User: What is the target, and where does the binder sit?

Advisor: The target is a bacterial MPN domain-containing protein. The site is mostly loops, with parts of helices and strands, and mixes hydrophobic and charged side chains.

User: Here is the target sequence: MNVRIPKDGNGRIEGGLDIARIMRKILLRQNKLHRKKEYFWTIGLSVKNDIEYIELLTIGVLNKNNVDPVEVFNFTVAKKCKRIILCHNHPSGDTTPSLPDKHITQKIKKGAEVLNIELLDHLIICEGKEFSSFAALKLL

The starting binder is an antibody Fv: VH: QVQLVQSGAEVKKPGASVKVSCKAFGYTFTNYTIHWVRQAPGQGLEWVGWINPKGGETNYAQKFQGRVTMTRDTSISTAYMELSRLRSDDTAVYYCARWNDMFNYLDIWGQGTMVTVSS VL: DIQMTQSPSSVSASVGDRVTIACRASESIGYKLNWYQQRPGKAPQLLIYATTILKSGVPSRFSGSGSGTDFTLTINSLQPEDFATYYCQQGKDDSSTFGGGTKLEIK

Here is the predicted structure of the unmutated complex.
Amino acid sequence: MNVRIPKDGNGRIEGGLDIARIMRKILLRQNKLHRKKEYFWTIGLSVKNDIEYIELLTIGVLNKNNVDPVEVFNFTVAKKCKRIILCHNHPSGDTTPSLPDKHITQKIKKGAEVLNIELLDHLIICEGKEFSSFAALKLL
Amino acid sequence: QVQLVQSGAEVKKPGASVKVSCKAFGYTFTNYTIHWVRQAPGQGLEWVGWINPKGGETNYAQKFQGRVTMTRDTSISTAYMELSRLRSDDTAVYYCARWNDMFNYLDIWGQGTMVTVSS
Amino acid sequence: DIQMTQSPSSVSASVGDRVTIACRASESIGYKLNWYQQRPGKAPQLLIYATTILKSGVPSRFSGSGSGTDFTLTINSLQPEDFATYYCQQGKDDSSTFGGGTKLEIK
């Protein structure tokens, strides 16, 4: 499902904090009950590192069985983006990557390599200002 | 405001060690790798290595392997670089800098610490 | 081990001039080339990342180009504050390798 980019999200992306800030705004649009759900998004970047699209792929606990690489890359290929970022939230507020988070990230990375698409990062956000970056943790 | 603040200038004799500190402000210290880069007077930038504050993992340039140790104290958001068996050609300004893992560049630099090695 | 070579090592120019600085990598680094400006007595500051993308607050007279192994920084219509040393840095991996630098001096 295509997600409306917040008005101040049309600037150039310089790093993970920029994406985390934008995605937290999207998360906070949900009411309190819906923010207890786990959401999984993909973000496609233009060659100038502007956000081209934000897509919500799944709602529910993330694992390798509920994320299809074909679905991950659908908008990426259609929009001719060469760079993508993954993002999901932890309702608990603990942004530590789980083992399922690591497994799905590696699966998607392999698919990106086959397609000549660069997986720049996987971000884990919460309602607070904290976030985790797979790239920064050397897990990408 | 995001910044890195380094310890003050040091004067050392050959054979001694020096430990430079780099304190982070305005961001979550454990989310970003810290790189150390030095610059001898009138010379270019030379990468020394990095430390990942989350787990303490390090990577050192080959030239410094065996003489450099990088550590951190996450309770005070501070990274350290220690260089041992100093020689006169270690005289340089030592910078710490924050690494942007998404695009692989150094986005925030400390003010630099002058280390002078003289007999 | 990726080696970065910059040329020229220095250049003299006047305010208003157009200057180009070259950077070559020993192996392909794709688009992952970054440029820094260092004023005398100051820490370096990022100008351009990903070959062409200006860091926030950097004037549009700066531009970058290239891919693979060959990269160029261009400064159009030099201003007094542009007289500094410029470094390229490869971003292919997390071992920050810099070029030797190019000192831009006022003529």

How do they meet?

Advisor: The structures are computed, and every binding effect is a prediction drawn from them, not a measurement. Numbering runs sequentially along each chain, and binder residues are marked heavy or light. Heavy CDR3 lies against target I13 to G15, I85 and L120, while heavy CDR2 meets target L137 and K138. The light chain reaches target R12, E14, R83 and E118.

User: Classify the first trial's effect on affinity: heavy M to T at position 102, light T to A at position 51 and light I to S at position 53.

Advisor: Strongly affinity-reducing, by prediction. Heavy M102 rests on target G15, I85, L120 and D121, and light I53 on target R12, K48 and N49; light T51 has no stable contact. The variant cannot be placed reliably, so its contacts are unknown. The starting design remains the baseline.

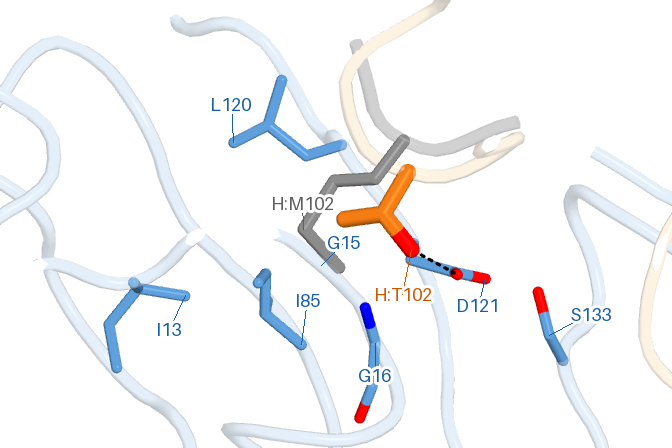
Heavy M to T at position 102 near target I85, L120 and D121, with the old side chain gray, the new one orange and target residues blue. Throughout, dashed lines are the polar contacts of just the one model drawn; the text goes by what most predictions agree on, which may be fewer bonds.

User: After heavy F to H at position 103 and light L to N at position 54, does it bind more or less avidly?

Advisor: Much less avidly, the predictions suggest. Heavy F103 covers target I13, E14, N49 and L120, whereas light L54 only grazes the target. No dependable pose emerges, though a more polar ring may suit those hydrophobic neighbors poorly.

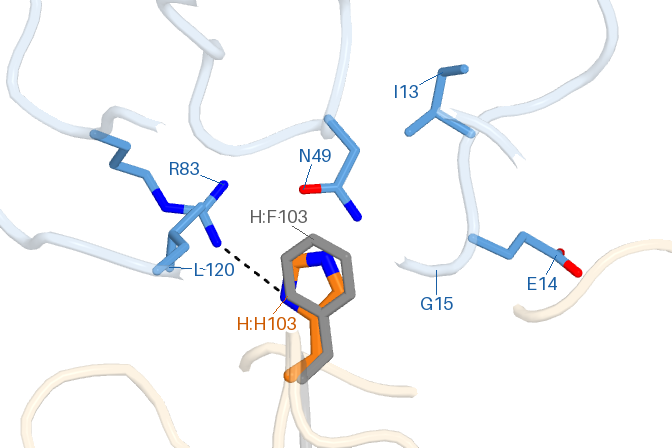
Heavy F to H at position 103, near target I13, E14, N49 and L120.

User: Should I expect a boost from light Y to D at position 31 and light I to S at position 53?

Advisor: Yes, a boost is predicted, and this becomes the baseline. Light Y31 packs against and hydrogen-bonds to target R83 and E118; aspartate instead forms a salt bridge with R83, despite sitting near the negative E118. Light S53 trades isoleucine's packing for a hydrogen bond to target N49, and light Y49 gains contact with target R12. Small polar residues may suit these polar surroundings.

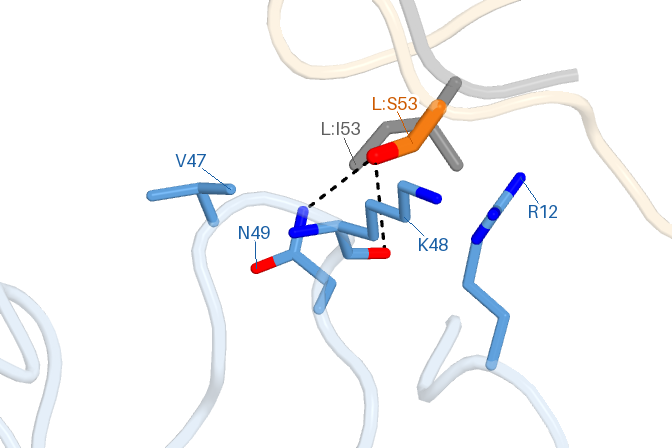
Light I to S at position 53, near target R12, K48 and N49.

User: What is your verdict on heavy M to F at position 102 with heavy Y to F at position 105?

Advisor: A large predicted hindrance. Heavy F102 keeps methionine's contacts and adds target I13, G16, I19 and D121. Heavy F105, lacking the hydroxyl, loses a hydrogen bond to the backbone of target E14. Broader contact need not mean better fit: a rigid ring may crowd a space that flexible methionine accommodates.

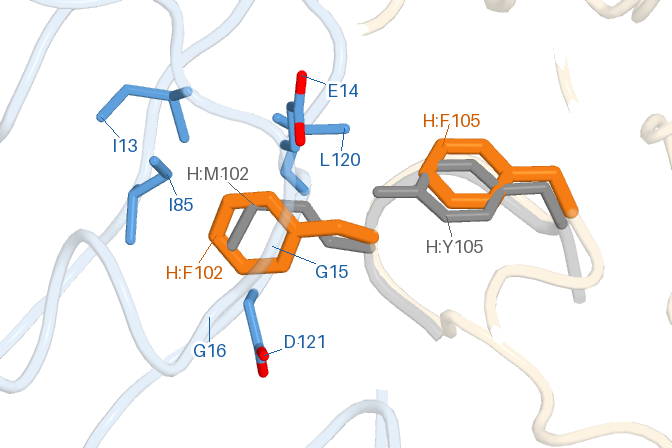
Heavy M to F at position 102 and Y to F at position 105, near target E14, I85 and L120.

User: Does affinity improve with light Y to M at position 49 and light S to R at position 53?

Advisor: No, predicted affinity drops sharply. Light M49 still touches target E14 but loses tyrosine's packing on target R12 and its bond to the I13 backbone. Light R53 exchanges the bond to target N49 for backbone bonds at R12, I13 and K48, while bringing positive charge beside R12. Repulsion and the missing ring may both matter.

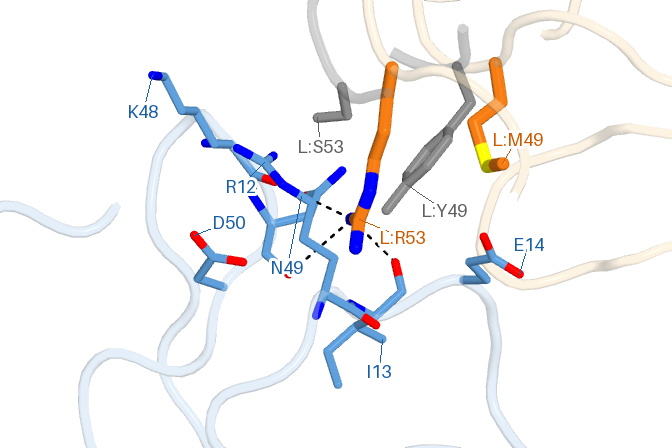
Light Y to M at position 49 and S to R at position 53, near target R12, I13, E14 and K48.

User: Classify heavy D to L at position 101, light T to H at position 52 and light D to Y at position 94.

Advisor: Affinity-reducing, by a wide computed margin. Both aspartates form salt bridges with target K138, and neither replacement does. Heavy L101 retains packing on target A135 and A136, light Y94 finds no lasting contact, and light position 52 stays peripheral. Lost charge pairing is a plausible cause.

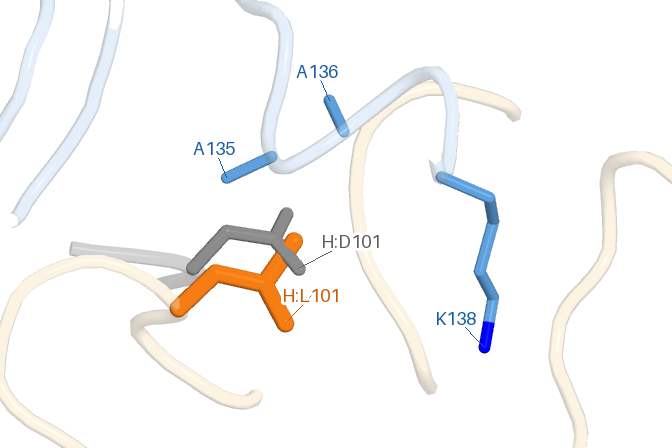
Heavy D to L at position 101, near target A135, A136 and K138.

User: With heavy M to T at position 102 and light S to P at position 95, is binding more or less avid?

Advisor: Far less avid, as modelled. Heavy T102 hydrogen-bonds to target D121 and the G16 backbone but no longer reaches I85, suggesting that polar bonds cannot replace hydrophobic reach here. Light position 95 stays off the target, though proline could reshape its loop: neighboring light D94 loses its bridge to target K138.

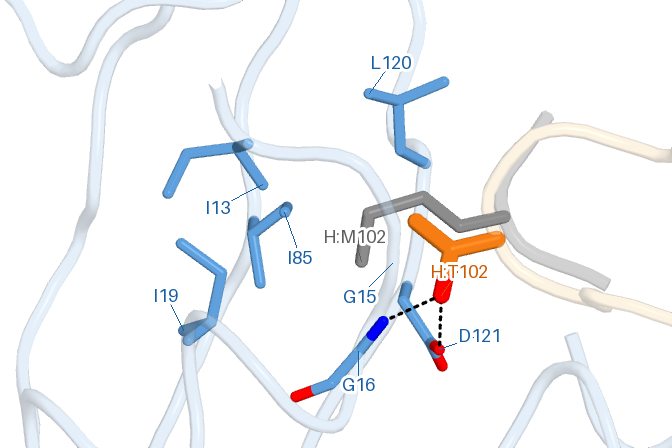
Heavy M to T at position 102, near target G16, I85 and D121.

User: Should heavy N to T at position 31 and heavy M to H at position 102 boost binding?

Advisor: No, expect a steep decline. Heavy T31 packs on target F131 in place of a backbone hydrogen bond. Heavy H102 bonds to target D121 but gives up G15 and I85, while heavy F103 loses target I13 and E14. The polar ring may unsettle this loop's packing.

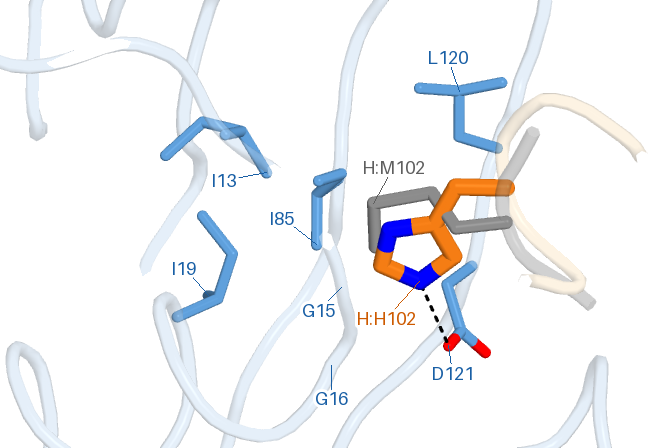
Heavy M to H at position 102, near target G15, I85 and D121.

User: Is heavy N to M at position 52 with heavy N to Y at position 100 a help or a hindrance?

Advisor: A major hindrance, by prediction. Heavy M52 turns a glancing contact into packing on target L137 and K138. Heavy Y100 touches target G15 and bonds to the L17 backbone, abandoning asparagine's bond to the E14 backbone. That original bond may matter more than the additions.

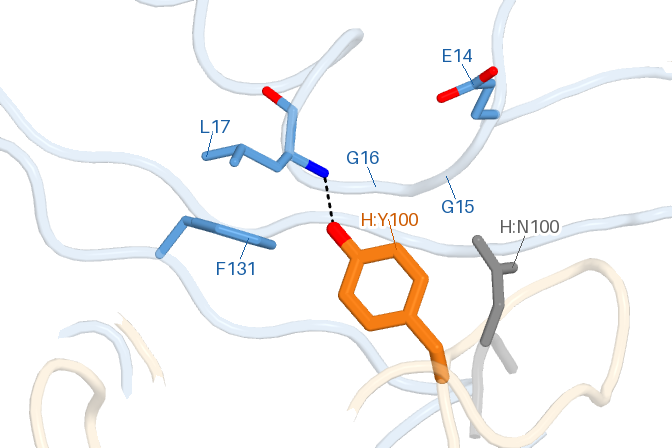
Heavy N to Y at position 100, near target E14, G15 and L17.

User: Tell me whether heavy N to F at position 52 and heavy D to L at position 101 improve affinity.

Advisor: No, computed affinity falls greatly. Heavy F52 now leans on target K138, but the salt bridges from heavy D101 and light D94 to that lysine disappear. Heavy L101 keeps the packing on target A135 and A136, again pointing toward lost charge pairing.

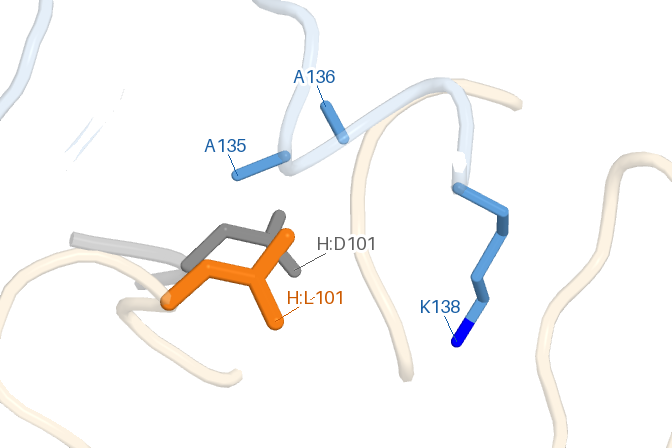
Heavy D to L at position 101, beside target A135, A136 and K138.

User: Classify heavy N to V at position 52, heavy Y to F at position 105 and light G to V at position 91.

Advisor: Affinity-enhancing in the predictions, so all three edits enter the baseline. Heavy V52 packs on target K138, which asparagine only brushes. Heavy F105 loses the bond to the target E14 backbone, and light position 91 still has no steady contact. Light Y49 trades packing on target R12 for a hydrogen bond to target N49, while light D31 loses both its bridge to target R83 and its proximity to E118. Valine's compact packing may help, but these mixed changes single out no cause.

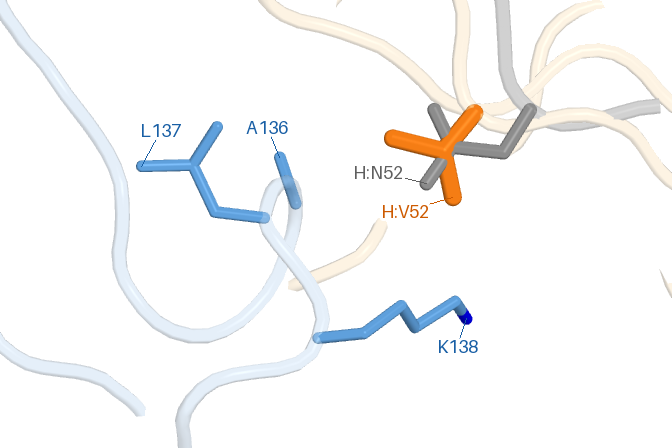
Heavy N to V at position 52, near target A136, L137 and K138.

User: After heavy M to F at position 102 and light G to T at position 30, does it bind more or less avidly?

Advisor: Much less avidly, by prediction. Heavy F102 adds target I13 and D121 to methionine's contacts, but heavy F103 loses target G15. Light position 30 makes no stable contact either way, so suspicion again falls on the ring's shape.

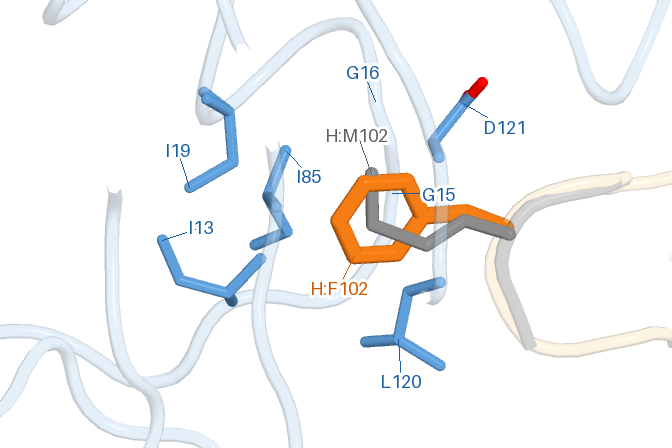
Heavy M to F at position 102, near target I13, G15, I85 and L120.

User: Should I expect a boost from heavy N to T at position 31 and heavy L to F at position 106?

Advisor: Yes, a boost is expected, and both edits join the baseline. Heavy T31 keeps packing on target F131 without asparagine's backbone bond. Heavy T33 gains a bond to the target A136 backbone, although heavy D101 loses its bridge to target K138 and light Y49 its bond to target N49. Heavy position 106 stays off the target, so any contribution is probably indirect.

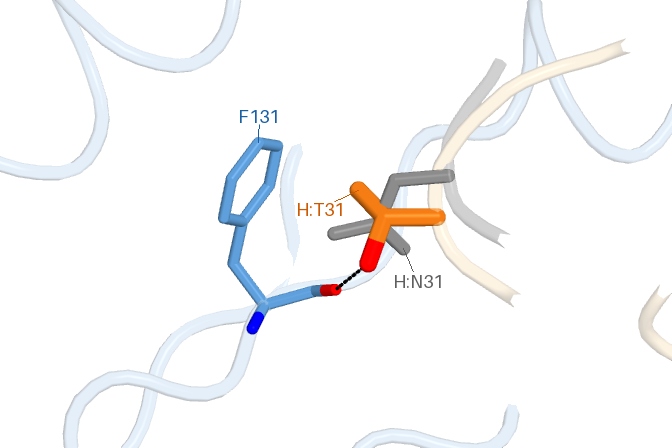
Heavy N to T at position 31, beside target F131.

User: What is the verdict on heavy K to E at position 54 and heavy F to R at position 105?

Advisor: A predicted hindrance. Heavy position 54 touches target L137 either way. Heavy R105 forms a salt bridge and a backbone bond with target E14, which phenylalanine merely skims, and heavy D101 regains its bridge to target K138. However, light K55 loses its bridge and light S56 its backbone bond to target E14, so arginine may be displacing existing partners.

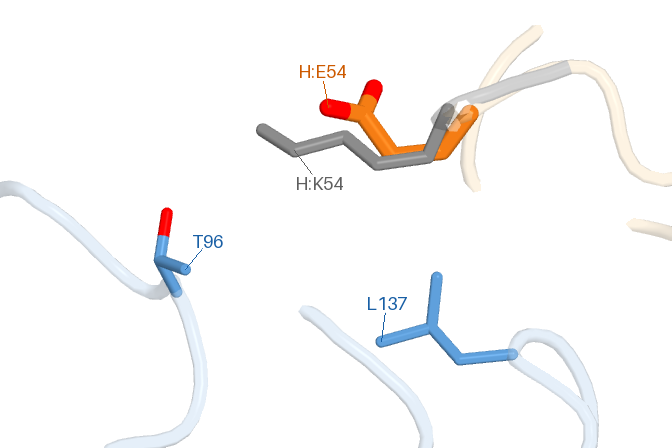
Heavy K to E at position 54, near target T96 and L137.

User: Does affinity improve with heavy Y to H at position 32, heavy V to Y at position 52 and light S to N at position 56?

Advisor: No, modelled affinity drops substantially. Heavy position 32 remains marginal. Heavy Y52 keeps target L137 but exchanges K138 for A136, and heavy T33 loses its bond there. Heavy K54 leaves target L137 for T95 and E130. Light N56 still hydrogen-bonds to target E14, but no longer through its backbone. Tyrosine's bulk may disturb its neighbors.

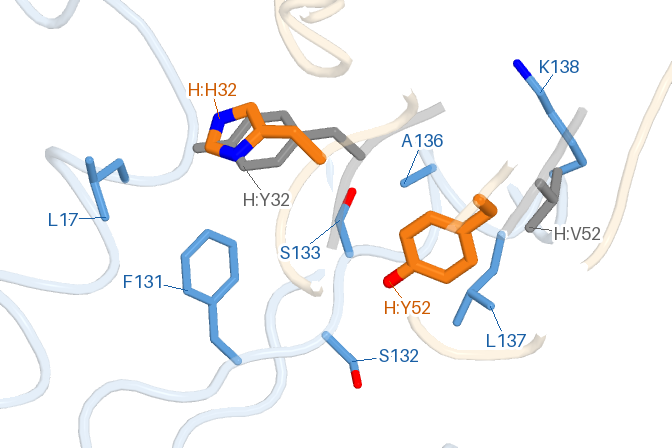
Heavy V to Y at position 52 and Y to H at position 32, near target L17, F131, A136 and L137.

User: Classify heavy W to E at position 50 with heavy M to Y at position 102.

Advisor: Predicted to be strongly affinity-reducing. In the baseline, heavy W50 lies against target K138 and heavy M102 against target G15, G16, I85 and L120. The variant's placement is too uncertain to show whether glutamate pairs with the lysine or tyrosine fits.

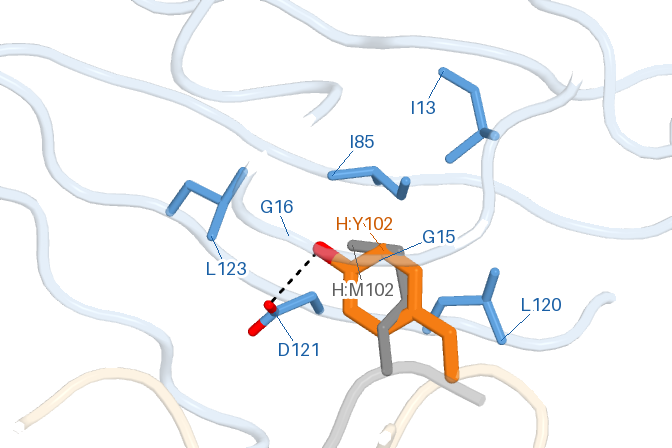
Heavy M to Y at position 102, near target G15, G16, I85 and L120.

User: Is binding more or less avid after heavy T to V at position 31, heavy V to D at position 52 and light S to W at position 53?

Advisor: Far less avid, the predictions indicate. Heavy T31 rests on target F131, heavy V52 on target L137 and K138, and light S53 just brushes target R12. Without a trustworthy pose for the variant, contacts cannot explain the decline.

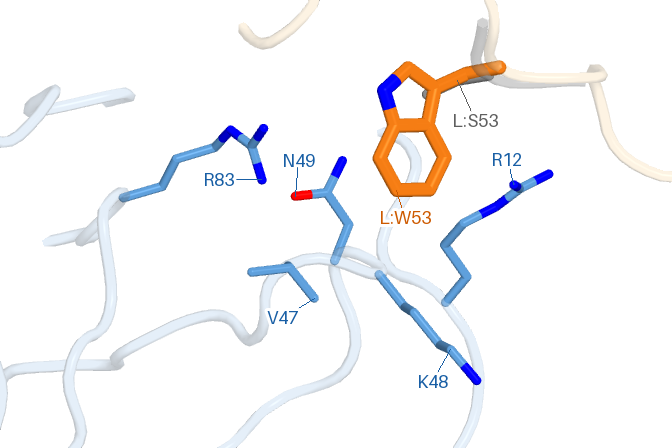
Light S to W at position 53, near target R12, K48 and N49.

User: Which design is best overall?

Advisor: The baseline from trial 13, predicted to bind far better than the start. It carries heavy T31, V52, F105 and F106, with light D31, S53 and V91.

Its sequence is: VH: QVQLVQSGAEVKKPGASVKVSCKAFGYTFTTYTIHWVRQAPGQGLEWVGWIVPKGGETNYAQKFQGRVTMTRDTSISTAYMELSRLRSDDTAVYYCARWNDMFNFFDIWGQGTMVTVSS VL: DIQMTQSPSSVSASVGDRVTIACRASESIGDKLNWYQQRPGKAPQLLIYATTSLKSGVPSRFSGSGSGTDFTLTINSLQPEDFATYYCQQVKDDSSTFGGGTKLEIK

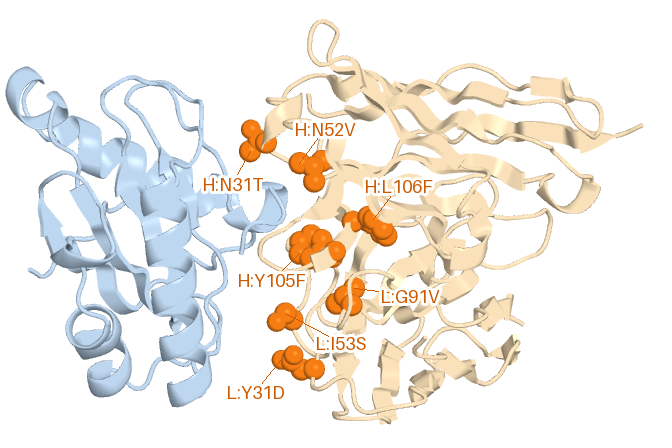
The final complex, with the target pale blue, the binder pale orange and side chains that differ from the start as orange spheres.

User: What does this target want from a binder?

Advisor: Every trial combines edits, so preferences at single positions are inferences. The predictions favor flexible, hydrophobic heavy M102 against target I85 and L120, with nonpolar, aromatic heavy F103 beside it. They favor holding target E14 through heavy N100 at its backbone, positive light K55 and small, polar light S56. Around target L137 and K138, they favor aromatic heavy W50, compact heavy V52 and keeping the nearby aspartates, although their salt bridges are absent from the final model. At the edges, heavy T31 meets target F131, light K32 pairs with target E118, and light position 53 stays small.

They disfavor rings or short polar residues at heavy position 102, leucine at heavy position 101, bulky residues at light position 53, and new contacts that displace the existing partners of target E14.